The target is antibiotic biosynthesis monooxygenase from Aliikangiella.

Target sequence: MIRVIIERQINDGCFHDYLDLIRRARKQATAIDGFIAGELLHEKSNENHAVIISSWENCESWESWLNSEERKAVMSDMRPLLENDEKITVLESSQLLS

Starting minibinder: MFKEILKEVFKEVFKVVREIIKEGELKNKPYIAITMKVKGVEVYVYIKKTFLVFRFKYEGYIYTAKVKITPDGELKIEKFKKRQ

Structure prediction before any mutation:
Amino acid sequence: MIRVIIERQINDGCFHDYLDLIRRARKQATAIDGFIAGELLHEKSNENHAVIISSWENCESWESWLNSEERKAVMSDMRPLLENDEKITVLESSQLLS
Amino acid sequence: MFKEILKEVFKEVFKVVREIIKEGELKNKPYIAITMKVKGVEVYVYIKKTFLVFRFKYEGYIYTAKVKITPDGELKIEKFKKRQ
Repeated sequence: MIRVIIERQINDGCFHDYLDLIRRARKQATAIDGFIAGELLHEKSNENHAVIISSWENCESWESWLNSEERKAVMSDMRPLLENDEKITVLESSQLLS
Repeated sequence: MFKEILKEVFKEVFKVVREIIKEGELKNKPYIAITMKVKGVEVYVYIKKTFLVFRFKYEGYIYTAKVKITPDGELKIEKFKKRQ
């Protein structure tokens, strides 16, 4: 199991437009084999700082979504709603430290 | 100076948006998103009935713009940001 964190800075006034695109993307991501869970979060004092925390069975499942035509289409629509490029962080368990 | 590319981007985006409004292409759509090229610069545009936003990268900077669409179809720039 891996976790993927996505951070985005949304342009002022585009929050609801972003949410509409994310609802579409979530439906599509949940259909990918190996999807486990996803949560859409926003910084409490800055709703335009959007964070997604998702869990996937393995990197291959995540990469299947990341490279999908469905994701590419949503990202193309989303790009003008963002102030800059998204930051993606792929995380694995620190099992050697337990 | 490369201020001409910024003017060309605005000009071409506004031209396309005015055509979309005139032809009523938003009548049955919640938004229209397009990718266009202006003198080799890729521009991403998201258009709704009341506003549009667009974004492009030029010479290492990201430019974003928000433009209000008035009820009578006029385009008014509300924001323009440059960031590295």

All structures and outcomes here are computed predictions, not experimental measurements.

Trial 1 makes the binder mutations I20V, Y31K and Y46P. Helical I20 has no stable target contact. Loop residue Y31 rests against target L21 and D77 and hydrogen-bonds to R24 and D77, while Y46, on strand 2, hydrogen-bonds to target D17 and touches P80 and L81. The variant is predicted to engage the target far less strongly than the starting design, which remains the current lead. No reliable complex emerges. Losing two aromatic rings is a plausible cause, and proline may also disrupt the strand.

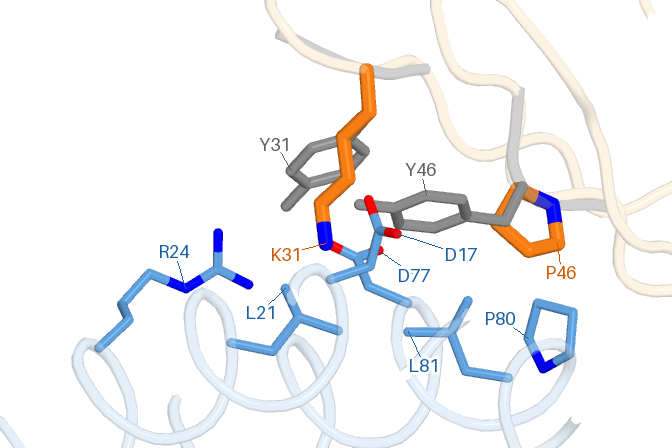
Y46P and Y31K laid onto the earlier pose near target D17, R24, D77 and P80, with old side chains gray, new ones orange and target residues blue. Only one of the repeated predictions is pictured each time, with dashes for its possible hydrogen bonds; the text follows the consensus of the predictions, so the two can differ.

Trial 2 combines Y46F, R55Q, I62L and R83Q. Y46 hydrogen-bonds to target D17. R55, on strand 3, bonds to the target backbone at R79, L82 and N84 and salt-bridges to D85. I62, on strand 4, touches target N84, and R83, on strand 5, pairs with target E83. Predicted binding is about tied with the current lead, which stays. F46 contacts target D17, L21 and L81, Q55 hydrogen-bonds to target R79 and L82, and Q83 bonds to the target's E83 backbone. These contacts may offset the lost salt bridges.

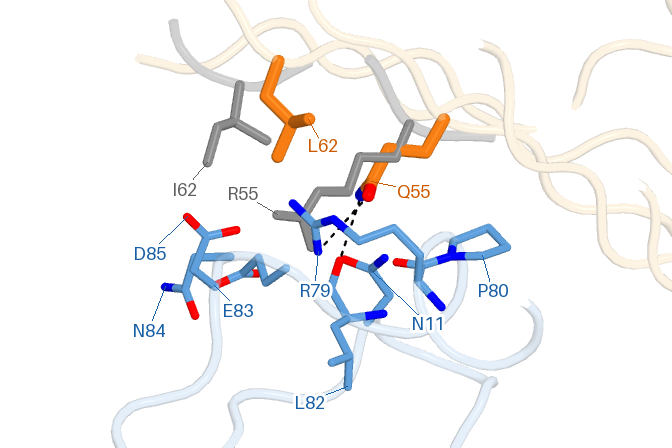
R55Q and I62L beside target R79, L82, N84 and D85.

Trial 3 tests Y44M, R55Q and K81R. Y44, on strand 2, lies against target R79 and P80, R55 holds the target backbone, and K81 pairs with target E83. Predicted affinity falls sharply relative to the current lead. The variant cannot be placed reliably. Since trial 2 tolerates R55Q, the lost ring at 44 is a suspect, though it is not isolated.

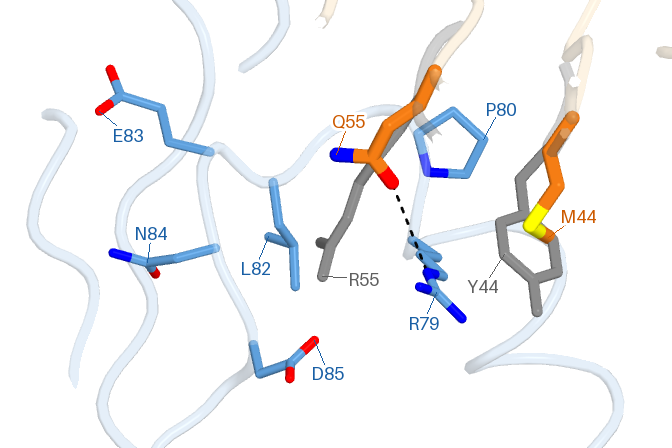
R55Q and Y44M beside target R79, P80 and D85.

Trial 4 brings A33G, Y44G and R55Q. A33, on strand 1, touches target D77, while Y44 and R55 both meet target R79 and P80. The modelled interaction loses much strength against the current lead, and its geometry is uncertain. Two glycines probably remove packing surface and loosen the sheet.

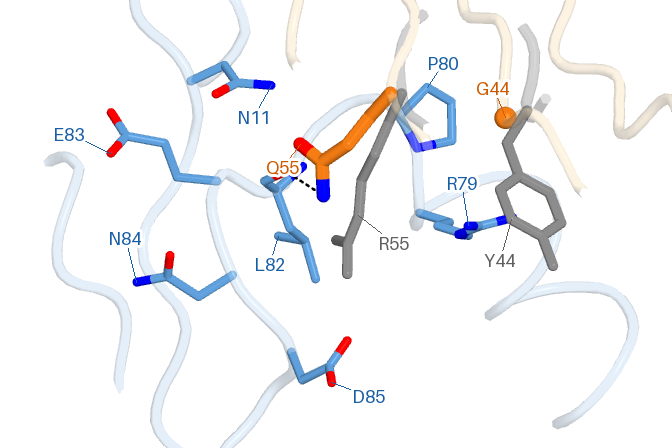
R55Q and Y44G near target R79, P80 and N84.

Trial 5 introduces I34V, L52V and I62T. Of these strand residues, only I62 has a steady partner, target N84. The predicted outcome is a large gain in binding, and the variant becomes the current lead. V34 and V52 make no lasting contact, and T62 only grazes target E83 and N84. A small polar threonine may suit this polar loop, but the contacts do not explain so large a gain, and no single mutation can be credited.

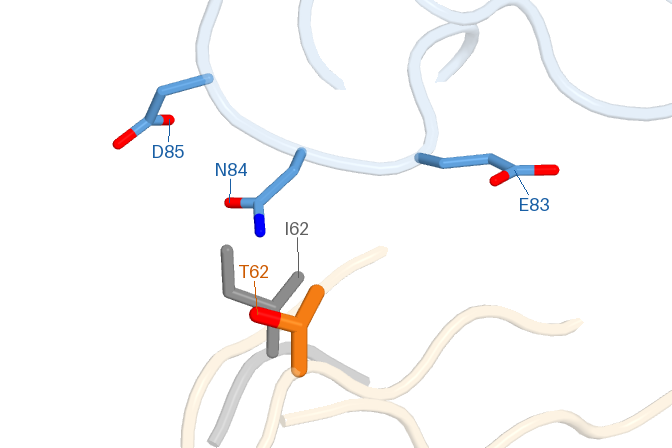
I62T beside target E83, N84 and D85.

Trial 6 applies Y31L, A33Y, Y46V and K81R. Y31 and A33 meet target D77, Y46 spans target D17, P80 and L81, and K81 now lacks a steady partner. The variant is expected to engage the target much less strongly than the current lead. No dependable pose is found. As in trial 1, both tyrosines' rings and hydrogen bonds are gone, which may explain the loss, and a bulky residue at 33 could add crowding.

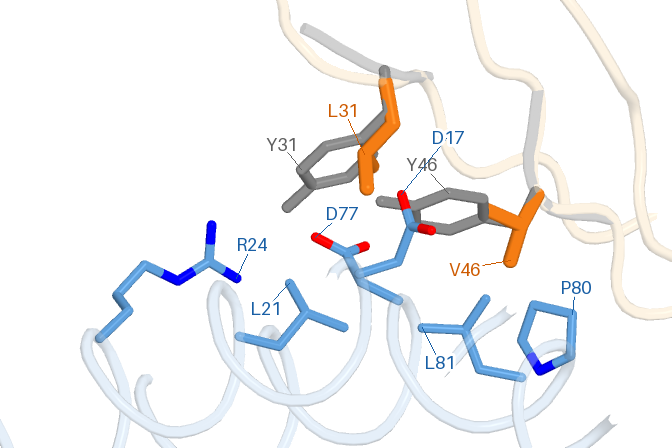
Y46V and Y31L laid onto the earlier pose near target D17, L21, D77 and P80.

Trial 7 makes V53A, R55Q, T62I and R83H. V53, on strand 3, sits against target C14 and P80, T62 brushes target E83 and N84, and R55 and R83 pair with target D85 and E83, respectively. In predicted binding, the advantage goes to the current lead by a wide margin. The new contacts are uncertain, but removing two salt bridges while reversing a trial 5 mutation may be too costly.

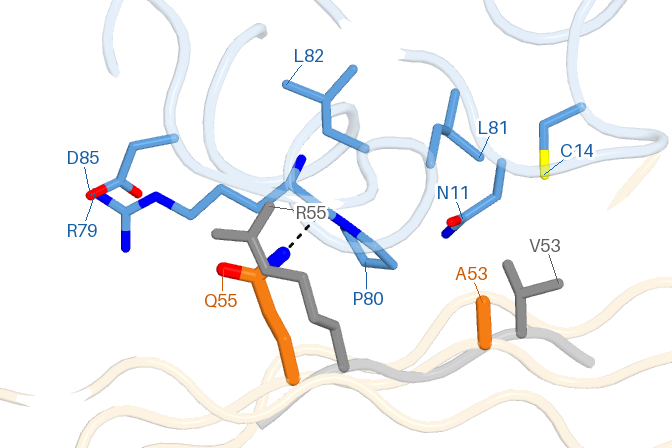
R55Q and V53A near target C14, R79, P80 and D85.

Trial 8 tests V53L alone, enlarging the residue that meets target C14 and P80. Predicted affinity falls steeply relative to the current lead. L53 keeps both partners and adds target L81, but binder R55 loses its bond to the target's L82 backbone. Leucine may therefore disturb the long arginine nearby on the same strand.

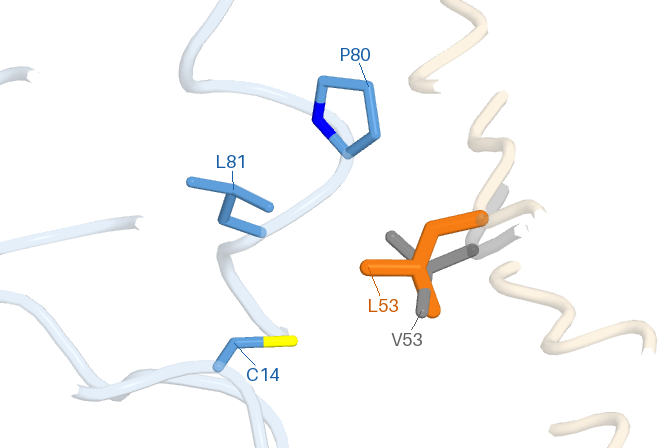
V53L beside target C14, P80 and L81.

Trial 9 combines I5L, R55Q and R83H. Helical I5 has no steady partner, while the arginines pair with target D85 and E83. The computed interaction is far weaker than the current lead's, with no trustworthy pose. Lost charge pairing may contribute, although an effect of I5L on the fold cannot be excluded.

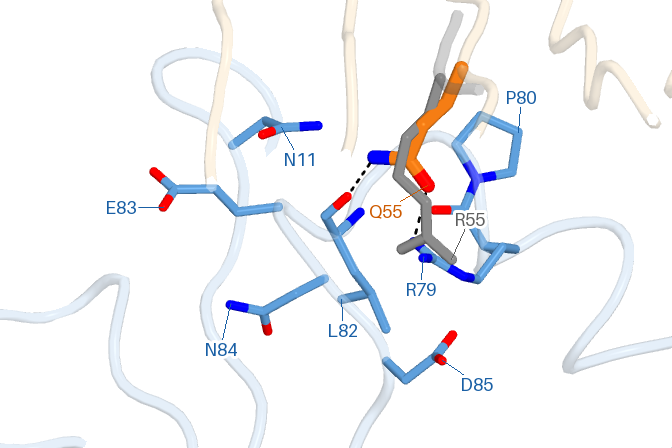
R55Q near target N11, R79, L82 and D85.

Trial 10 isolates R55Q, replacing the arginine that bonds to the target backbone at R79, L82 and N84 and pairs with D85. The outcome is a predicted loss of binding against the current lead. Q55 touches target P80 and keeps only the bond to L82, and binder V53 loses target C14. In this setting, the shorter, neutral side chain seems to replace only part of arginine's network.

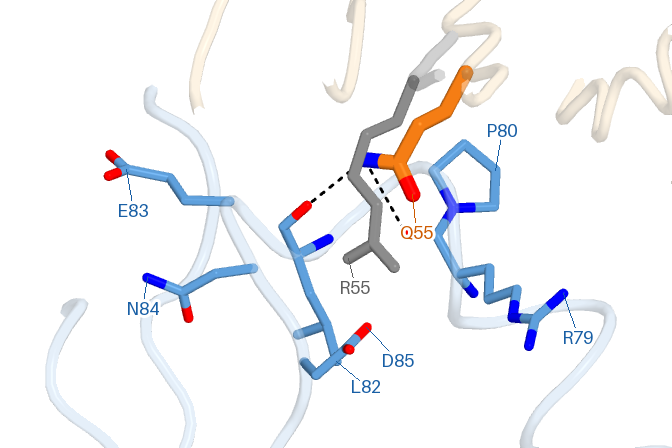
R55Q beside target P80, L82, N84 and D85.

Trial 11 tries R55E, reversing the charge opposite target D85. The variant is predicted to engage the target far less strongly than the current lead. It has no credible placement, plausibly because glutamate repels the acidic loop and cannot donate hydrogen bonds to backbone carbonyls.

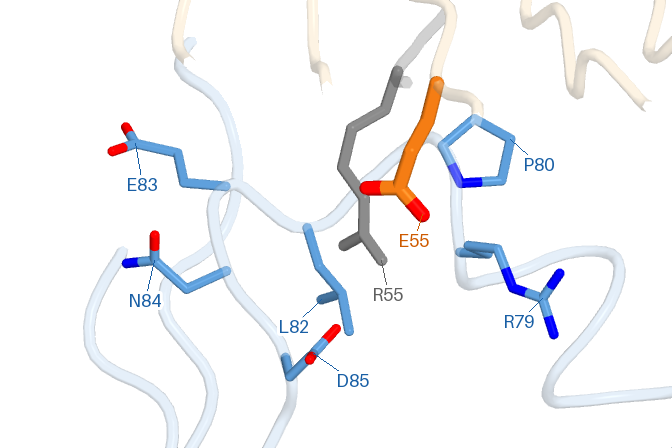
R55E beside target R79, E83 and D85.

Trial 12 makes K29E, V53L and R83H. Loop residue K29 has no stable contact, V53 meets target C14 and P80, and R83 pairs with target E83. Modelled binding strongly favors the current lead. L53 touches only target C14, and H83 rests on target E83 without a salt bridge. Leucine again sits beside binder R55, so the suspected mismatch of trial 8 may recur.

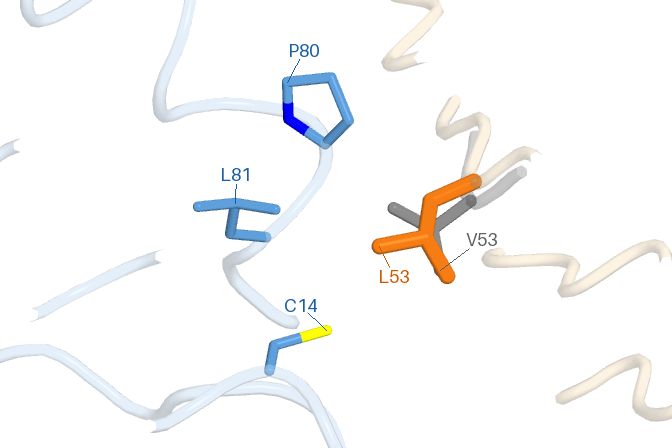
V53L near target C14, P80 and L81.

Trial 13 joins V53L, R55Q, I77L and R83H. V53 contacts target C14 and P80, the arginines pair with target D85 and E83, and I77, on strand 5, has no steady partner. Predicted affinity rises, and this variant becomes the current lead. Q55 bonds to target R79 and to the backbone of R79 and L82, L53 lightly brushes target C14, P80 and L81, and H83 touches target E83. Binder T35 and Y44 gain contacts with target S76. V53L and R55Q each lose alone, so perhaps glutamine accommodates leucine better than arginine does, though I77L and R83H may also matter.

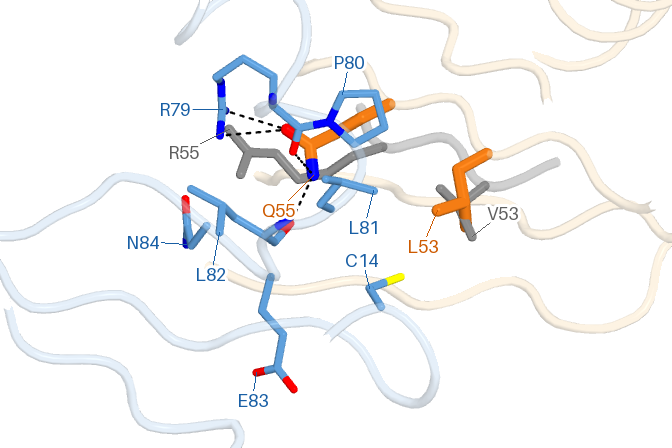
R55Q and V53L beside target C14, R79, P80 and L82.

Trial 14 introduces F2L, L53F, E59K and Y61K. Only L53 reaches the target, skimming C14, P80 and L81. The modelled interaction loses greatly against the current lead, and no convincing complex forms. Phenylalanine may be too large here, or the other mutations may unsettle the fold.

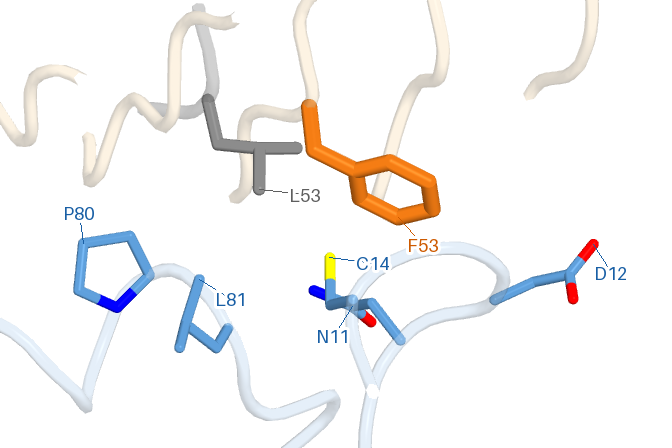
L53F near target C14, P80 and L81.

Trial 15 makes M1S at the binder's N terminus, which has no lasting target contact. The predicted outcome is no real change in binding, so the current lead stays. S1 also lacks a partner, which probably explains the indifference.

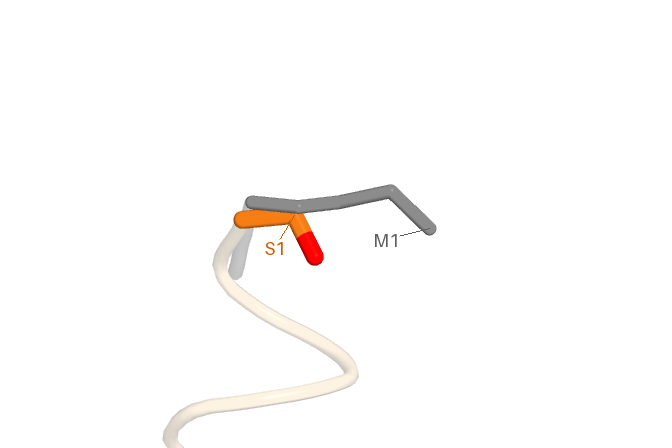
M1S, with no target residue close enough to be drawn.

Trial 16 tests Y44W, where tyrosine lies against target S76, R79 and P80. The variant is predicted to engage the target more strongly than the current lead and replaces it. W44 keeps the same partners, although binder T35 loses its hydrogen bond to target S76. The broader indole ring probably covers this helical patch more fully.

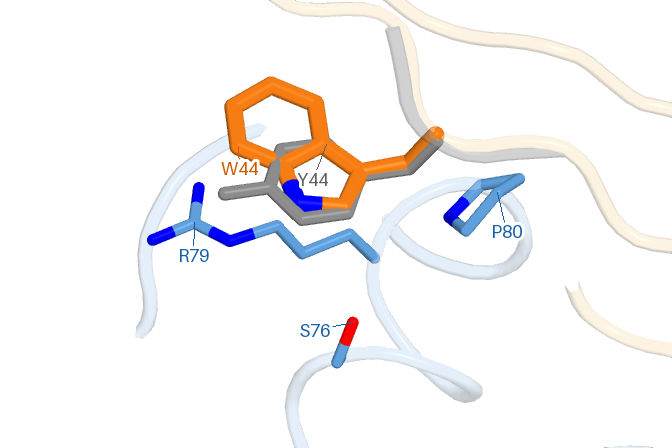
Y44W beside target S76, R79 and P80.

The best design overall carries I34V, Y44W, L52V, V53L, R55Q, I62T, I77L and R83H. Its interface is modelled with confidence, and its predicted binding is far better than the starting design's.

Final sequence: MFKEILKEVFKEVFKVVREIIKEGELKNKPYIAVTMKVKGVEVWVYIKKTFVLFQFKYEGYTYTAKVKITPDGELKLEKFKKHQ

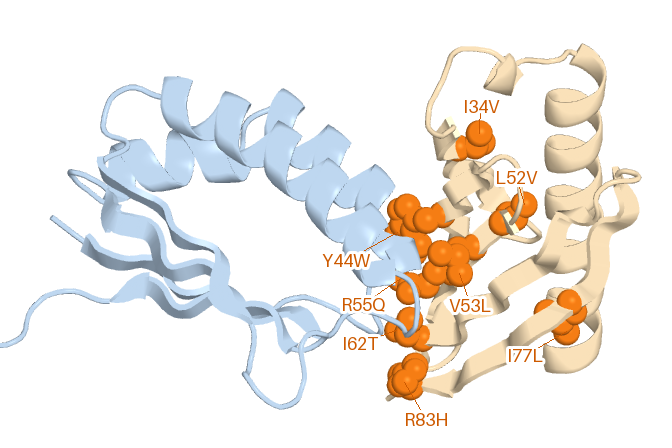
The whole final complex, with the target pale blue, the binder pale orange and side chains that differ from the start as orange spheres.

The predictions favor aromatic side chains against this target's helices. Binder Y31 meets target L21, R24 and D77, binder Y46 meets target D17, P80 and L81, and tryptophan at 44 covers target S76, R79 and P80. Phenylalanine at 46 is tolerated in one combination, and a small A33 fits against target D77.

Toward the target's acidic residues and loops, the predictions favor basic and polar partners. Binder K48, K57 and K79 pair with target D17, D85 and D12, respectively, although K57 also lies near the like-charged target R79. Binder Q55 bonds to the target backbone, T62 bonds to target N84, and H83 rests on target E83. Binder positions 53 and 55 appear best chosen together: valine with arginine, or leucine with glutamine alongside L77 and H83. The predictions disfavor glutamate at 55, leucine at 53 beside R55 and, on evidence from combined mutations only, removing the rings at 31, 44 and 46.